The surface in question on the putative gamma DNA binding protein G5P takes in its N-terminal tail, the strand that follows, an aspartate-rich loop, and several hydrophobic side chains on other strands.

The target's sequence: MNLQNGTYIKGEIRGVKTREVVKRDTGEHFQFYYVVVEDDPVRDKKDIQLSRDAVNAGLYGKLQGLVGRVALIPAYVNSKNNYLSWHYSGVDLPMLTDRPQAQEKAS

The starting minibinder, 71 residues long: SNLPIAMLEIILIDKKTGTVASTLEIIVAIHVNGKGETPEAVGEKLLKLFQNAKQFKNYELKVRIEDLDEQ

Backbone model:
Amino acid sequence: MNLQNGTYIKGEIRGVKTREVVKRDTGEHFQFYYVVVEDDPVRDKKDIQLSRDAVNAGLYGKLQGLVGRVALIPAYVNSKNNYLSWHYSGVDLPMLTDRPQAQEKAS
Amino acid sequence: SNLPIAMLEIILIDKKTGTVASTLEIIVAIHVNGKGETPEAVGEKLLKLFQNAKQFKNYELKVRIEDLDEQ
Repeated sequence: MNLQNGTYIKGEIRGVKTREVVKRDTGEHFQFYYVVVEDDPVRDKKDIQLSRDAVNAGLYGKLQGLVGRVALIPAYVNSKNNYLSWHYSGVDLPMLTDRPQAQEKAS
Repeated sequence: SNLPIAMLEIILIDKKTGTVASTLEIIVAIHVNGKGETPEAVGEKLLKLFQNAKQFKNYELKVRIEDLDEQ
């Protein structure tokens, strides 16, 4: 399977999480969704933000089902107020790069 | 099967000591349809973004590109 052009983080999917944020200027409440990916034993986990379209397509729950899998996570860097954040590209599942973990249950 | 063509290493050098403190690894996929940016262009853009970020103000940053082949 061919990857689309772009940037990817290779890592293990460690979980999903949500975060509620209240905008300081307006008082509006927003809920943000993330996939948590660990890309190297010496690095901290990365929270990669899912778009609203990805959440609406069910990606959050699908990624939760992939916890423990190693994948190429389509992601790009955004800069806001001179802080970098990672954002999930698109709405599709990431490309898995390991063998399925379910095979160990059968042995 | 073939994996993405290049890995970008963003190397963080502690400004005080001049030694490497950490390396960030990013994979860049380049497809035959030719629409994507080159690894060099992606590396230049990322380096500029990282160098301007408060998260990395105490580091000098360099980028290294490694071509990847899947056997």

None of these binders has been made or tested, so every structure and outcome here is computed. Each variant makes replacements in the current lead, the best binder so far, and they carry forward only if the variant takes over that role.

The starting binder has no reliably modelled position on the target, so its loop residue Asp69 has no assignable partner. Might the D69S variant be expected to bind more poorly?

Prediction: No, it should bind better, and it becomes the current lead. Ser69 makes no lasting contact with the target, so the contacts leave the gain unexplained.

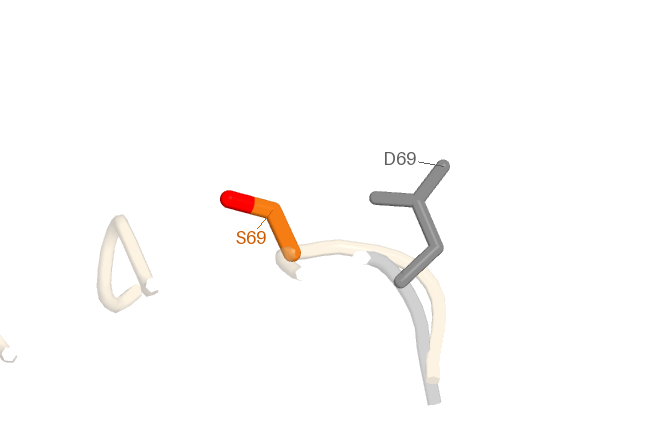
D69S, with the old binder laid onto the new pose: old side chain gray, new orange, and target residues blue, though none is near enough here. Only one of the repeated predictions is pictured each time, with dashes for its possible hydrogen bonds; the text goes by what most predictions agree on, which may be fewer bonds.

Binder Ala53 rests against target Leu84, while Lys57 has no regular partner. Judge the A53I/K57R variant: does binding drop?

Prediction: Yes, it drops. The binder no longer docks convincingly, perhaps because a branched side chain fits poorly beside target Leu84, though neither replacement is tested alone.

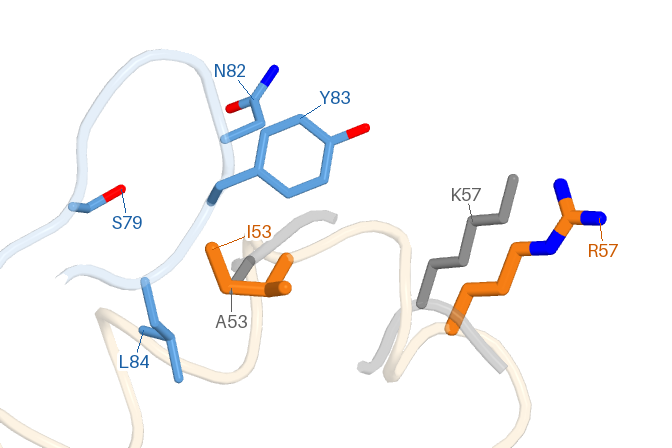
A53I and K57R, with target Ser79, Asn82, Tyr83 and Leu84.

In the binder's helix, Leu49 grazes target Ser79 and Leu84, and Phe50 lies against target Val77 and Leu84. Does L49I/F50Q hurt binding?

Prediction: Yes, it hurts badly. No dependable binding mode remains. A plausible cause is that polar glutamine makes a poor cover for this hydrophobic patch.

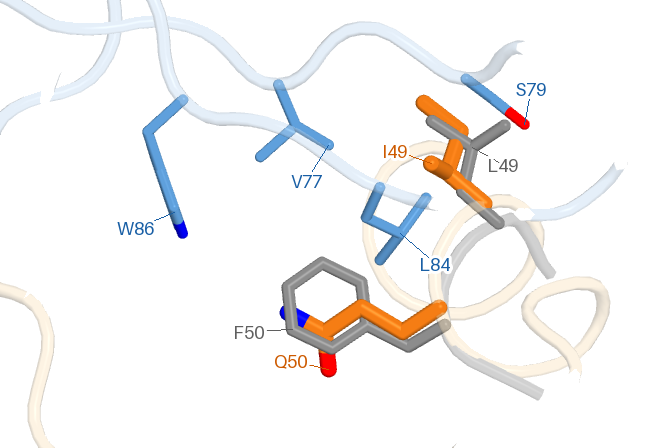
F50Q and L49I laid onto the earlier pose, with target Val77, Ser79, Leu84 and Trp86.

Thr23, on the binder's second strand, brushes target Pro41 and Val42, and binder Ile30 just reaches target Asn5. Does the T23H/I30V variant bind less or more avidly than the current lead?

Prediction: More avidly, and both replacements stay. His23 settles against target Pro41, Val30 still skims target Asn5, and binder Ile27 gains contact with target Leu72. The histidine ring may offer proline a broader surface, but the credit cannot be divided.

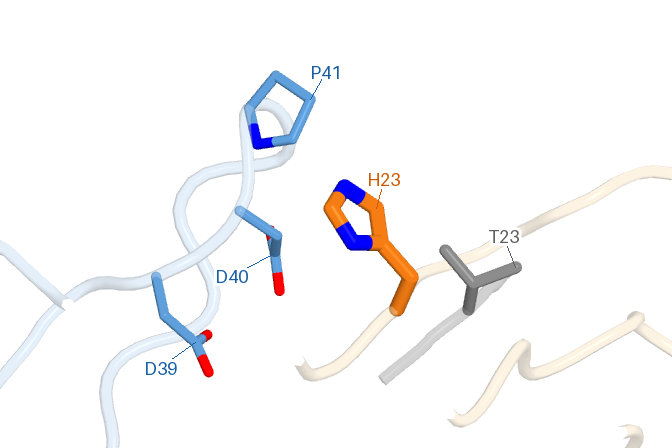
T23H, with target Asp39, Asp40 and Pro41.

Binder Ile27 and Ala29 form backbone hydrogen bonds with target Tyr8 and Gly6, and touch target Leu72 and Leu3, respectively. Imagine the lead with I27V/A29V: how would its affinity compare?

Prediction: Roughly unchanged, so the lead stands. Both bonds survive, and Val29 also reaches target Gln4, Asn5 and Tyr8. The strand pairing seems to tolerate modest hydrophobic swaps.

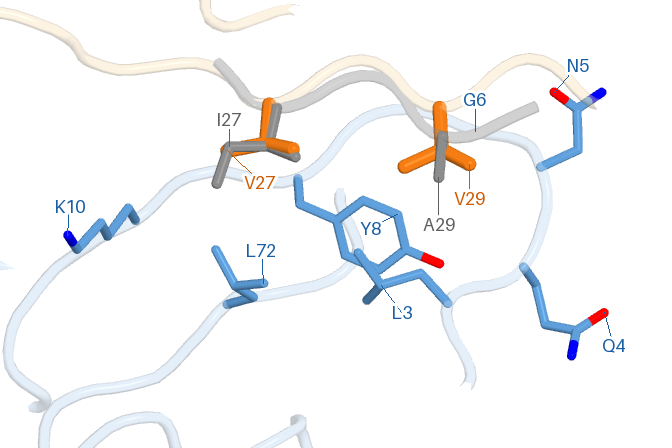
A29V and I27V, with target Leu3, Gly6, Tyr8 and Leu72.

Binder Val28 lightly touches target Gly6 and Thr7, while Ala29 leans on target Leu3. Might V28G/A29Q be expected to bind more poorly?

Prediction: Yes, poorer binding is expected. Both positions keep their contacts, though binder Phe50 loses target Val77. Flexible glycine may weaken the strand that pairs with the target.

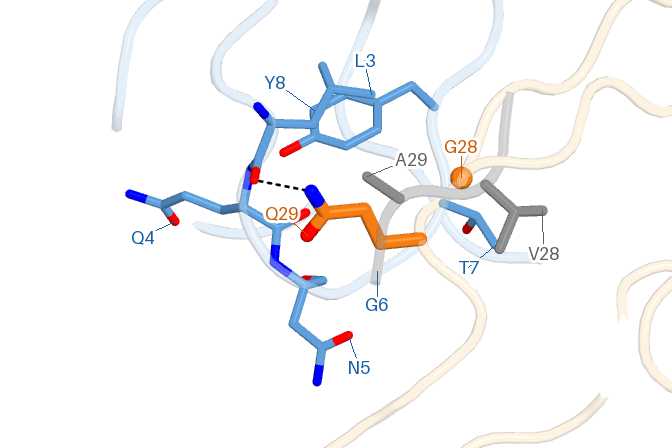
A29Q and V28G, with target Leu3 through Tyr8.

Binder Val28 still skims target Gly6 and Thr7, and Phe50 covers target Val77 and Leu84. Judge V28I/F50I: does binding drop?

Prediction: No, it climbs, giving a new lead. Ile28 presses against target Thr7, Ile50 retains target Leu84, and binder His23 gains hydrogen bonds to target Asp39 and Lys46. Isoleucine suits a strand and keeps the helix face hydrophobic, so either replacement could contribute.

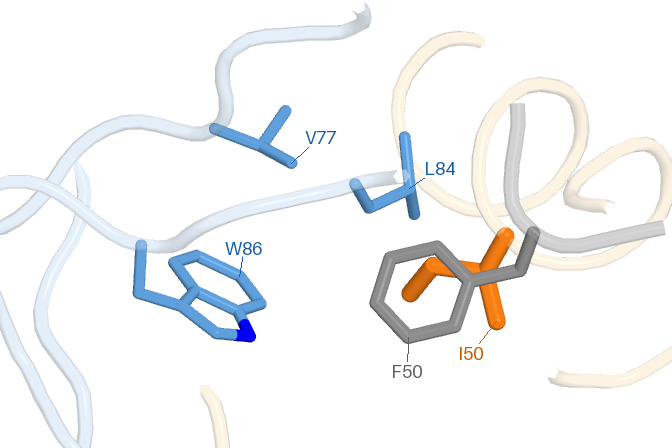
F50I, with target Val77, Leu84 and Trp86.

Binder Lys54 pairs backbones with target Asn82. Its neighbor Gln55 touches target Tyr83 and Leu84, hydrogen bonding to the latter's backbone. Does K54H/Q55M hurt binding?

Prediction: Yes, it hurts. His54 keeps the pairing and adds a bond to target Asn81's backbone, but Met55 retains only nonpolar contact with target Leu84. Losing the glutamine amide's hydrogen bond may outweigh the addition.

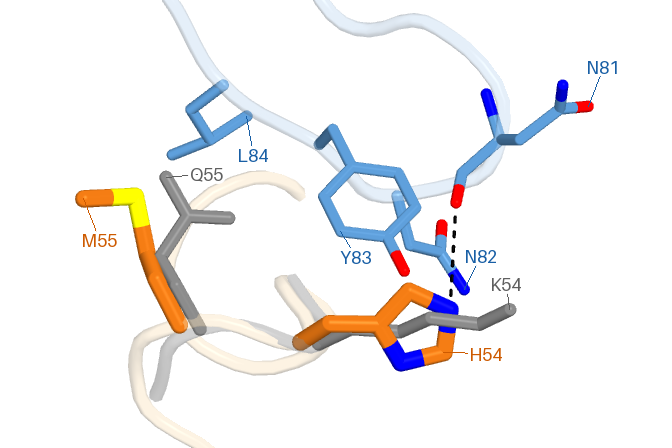
K54H and Q55M, with target Asn81 through Leu84.

Neither Leu12, on the binder's first strand, nor its loop residue Lys57 consistently meets the target. Does L12F/K57R bind less or more avidly?

Prediction: Far more avidly, and it takes the lead. Neither new residue engages the target, although binder His23 gains a hydrogen bond to target Asp40's backbone. The contacts do not account for so large a gain.

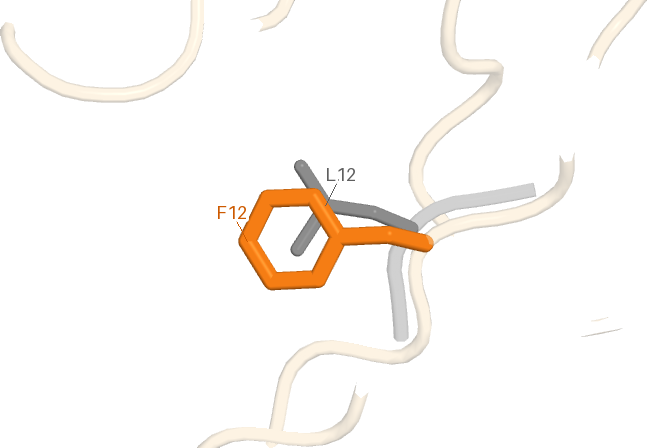
L12F, with no target residue close enough to draw.

Binder Ser22 hydrogen bonds to target Asp44, and Leu24 sits against target Ile9. Picture the lead with S22T/L24E: how would its affinity compare?

Prediction: Much lower. Glu24 forms a salt bridge with target Lys46 but gives up target Ile9, Thr22 disengages, and binder His23 loses its bonds to target Asp39 and Asp44. A charge pair apparently cannot repay those losses.

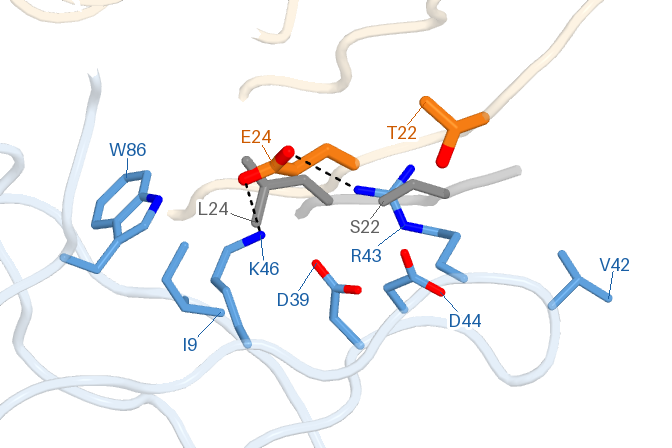
L24E and S22T, with target Ile9, Asp39, Asp44 and Lys46.

With binder Leu24 against target Ile9, and Ile28 now only grazing target Gly6 and Thr7, might L24R/I28L be expected to bind more poorly?

Prediction: Yes, far poorer binding is expected. Leu28 makes the same faint contacts, while Arg24 leaves target Ile9 and brings positive charge beside target Lys46. Since variants with either charge here fare badly, lost hydrophobic contact is a likelier common cause than repulsion.

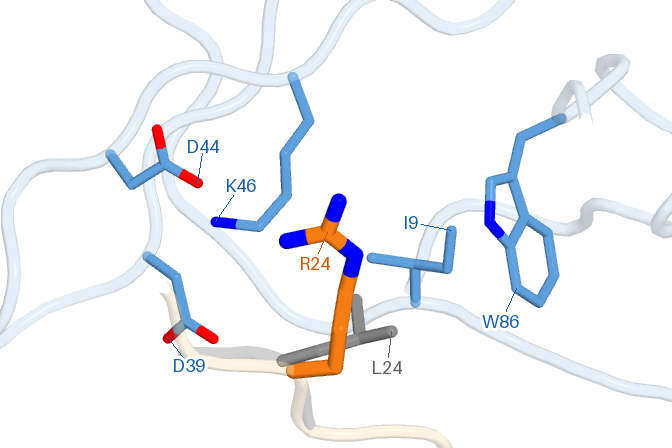
L24R, with target Ile9, Asp39, Asp44, Lys46 and Trp86.

Binder His31 lies against target Asn5 and makes a backbone hydrogen bond to it, while Glu60, on the binder's third strand, has no stable partner. Judge H31N/E60R: does binding drop?

Prediction: No, it climbs, and both replacements carry forward. Asn31 keeps the same contacts and Arg60 stays unengaged. Binder Leu3 shifts onto target Gln4 and Asn5, and binder Lys54 reaches target Tyr83, so the benefit may be indirect.

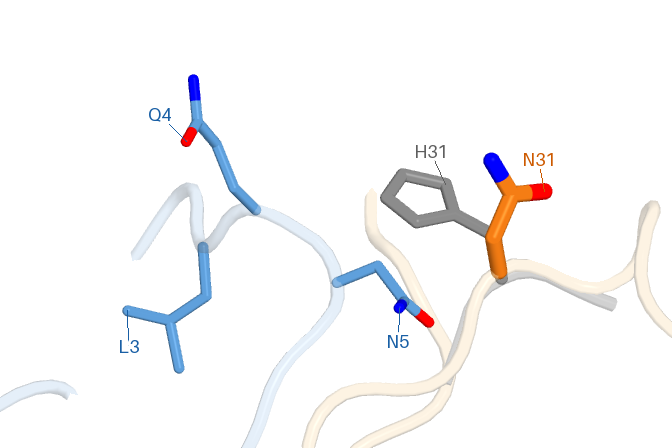
H31N, with target Leu3, Gln4 and Asn5.

Binder His23 nestles against target Pro41 and Val42, bonding to target Asp39 and Asp40 through its side chain and to Asp44 and Lys46 through its backbone. Does H23V hurt binding?

Prediction: No, binding is essentially unchanged, and the lead keeps histidine. Val23 makes backbone bonds to target Asp39 and Lys46, while binder Val20 and Ser22 gain contacts nearby, which may compensate for the missing ring.

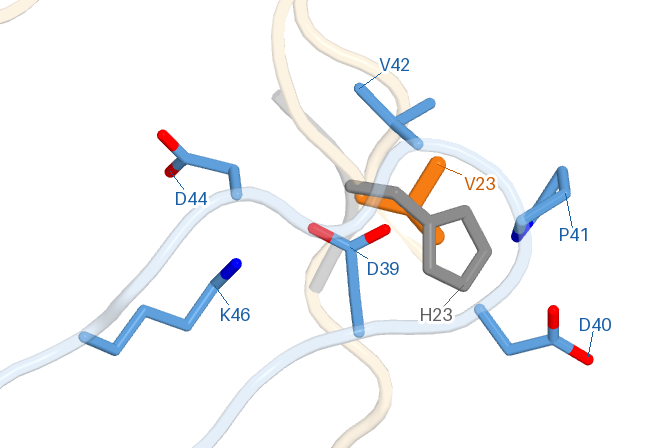
H23V, with target Asp39 through Val42, Asp44 and Lys46.

Binder Ile27 pairs with target Tyr8 and touches target Leu72, while Ala53 meets target Leu84. Does I27L/A53L bind less or more avidly?

Prediction: Far less avidly. Leu27 additionally reaches target Leu3, and Leu53 target Ser79 and Asn82, but binder His23 loses bonds to target Asp40 and Asp44. Extra bulk at 53 may displace the binder, consistent with A53I, though neither variant isolates it.

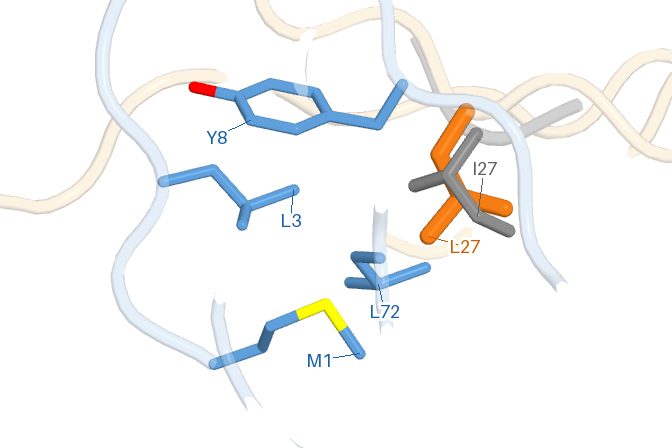
I27L, with target Met1, Leu3, Tyr8 and Leu72.

Binder Val30 skims target Asn5, which binder Asn31 holds through side-chain contact and a backbone bond. Imagine V30I/N31Y: how would affinity compare?

Prediction: Lower than the lead's. Ile30 remains peripheral, Tyr31 keeps only the backbone bond, and binder Leu3 slips off target Gln4 and Asn5. Larger side chains may crowd this loop.

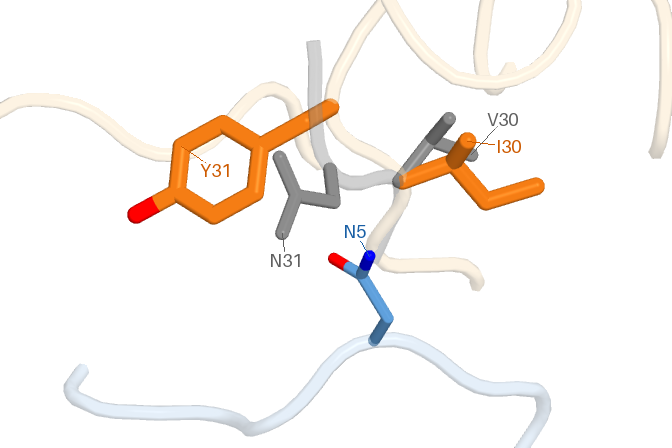
N31Y and V30I, with target Asn5.

Starting again from binder Asn31 against target Asn5, might N31L alone be expected to bind more poorly?

Prediction: No, binding should be similar, and the lead stays put. Leu31 also keeps only the backbone bond, suggesting that asparagine's side-chain contact is dispensable.

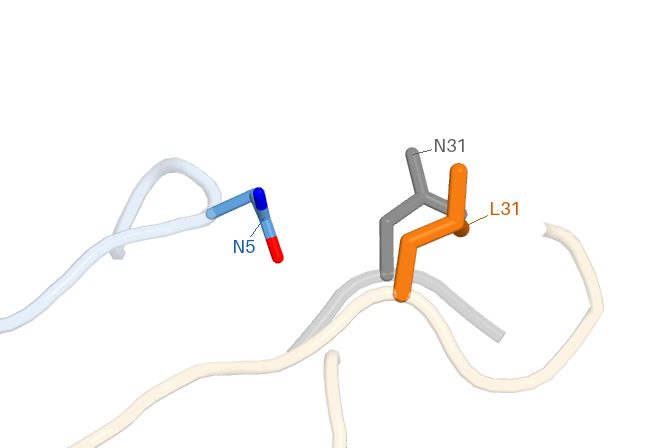
N31L, with target Asn5.

Binder Asn2 makes glancing contact with target Met1, as Leu49 does with target Val77 and Leu84. Judge N2I/L49R: does binding drop?

Prediction: No, it holds steady, and neither replacement is kept. Ile2 stays marginal, while Arg49 lies along target Val77 and hydrogen bonds to target Ser79. Position 49 probably sits at the rim, where a charge can remain solvated.

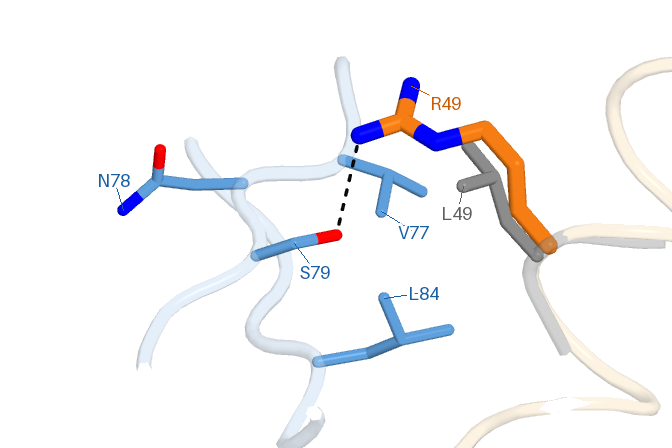
L49R, with target Val77, Asn78, Ser79 and Leu84.

The best design overall carries L12F, T23H, V28I, I30V, H31N, F50I, K57R, E60R and D69S. It is predicted to bind far better than the start, with a confidently modelled interface.

Its sequence: SNLPIAMLEIIFIDKKTGTVASHLEIIIAVNVNGKGETPEAVGEKLLKLIQNAKQFRNYRLKVRIEDLSEQ

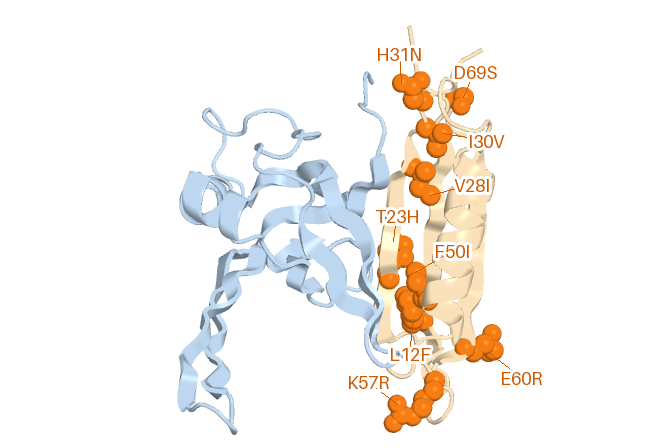
The final complex, with the target pale blue, the binder pale orange, and side chains that differ from the start as orange spheres.

The predictions favor a binder that lays a strand alongside the target's, with binder Glu25, Ile27 and Ala29 pairing backbones with target Lys10, Tyr8 and Gly6. Hydrophobic side chains complete the fit: binder Leu24 on target Ile9, Ile27 on target Leu72, Ile26 and Leu46 on target Trp86, and Ile50 and small Ala53 on target Leu84.

Around that core, they favor hydrogen bonds from binder Ser22 and His23 to the acidic loop, Asn31 to target Asn5, and Lys54 and Gln55 to the backbone of target Asn82 and Leu84. Valine at 23 or leucine at 31 serves about equally well, and some gains come from positions with no target contact. The warnings all come from paired replacements, but they point away from charge at binder position 24, glycine at 28, a polar residue at 50, bulk at 53, and losing the amide at 55.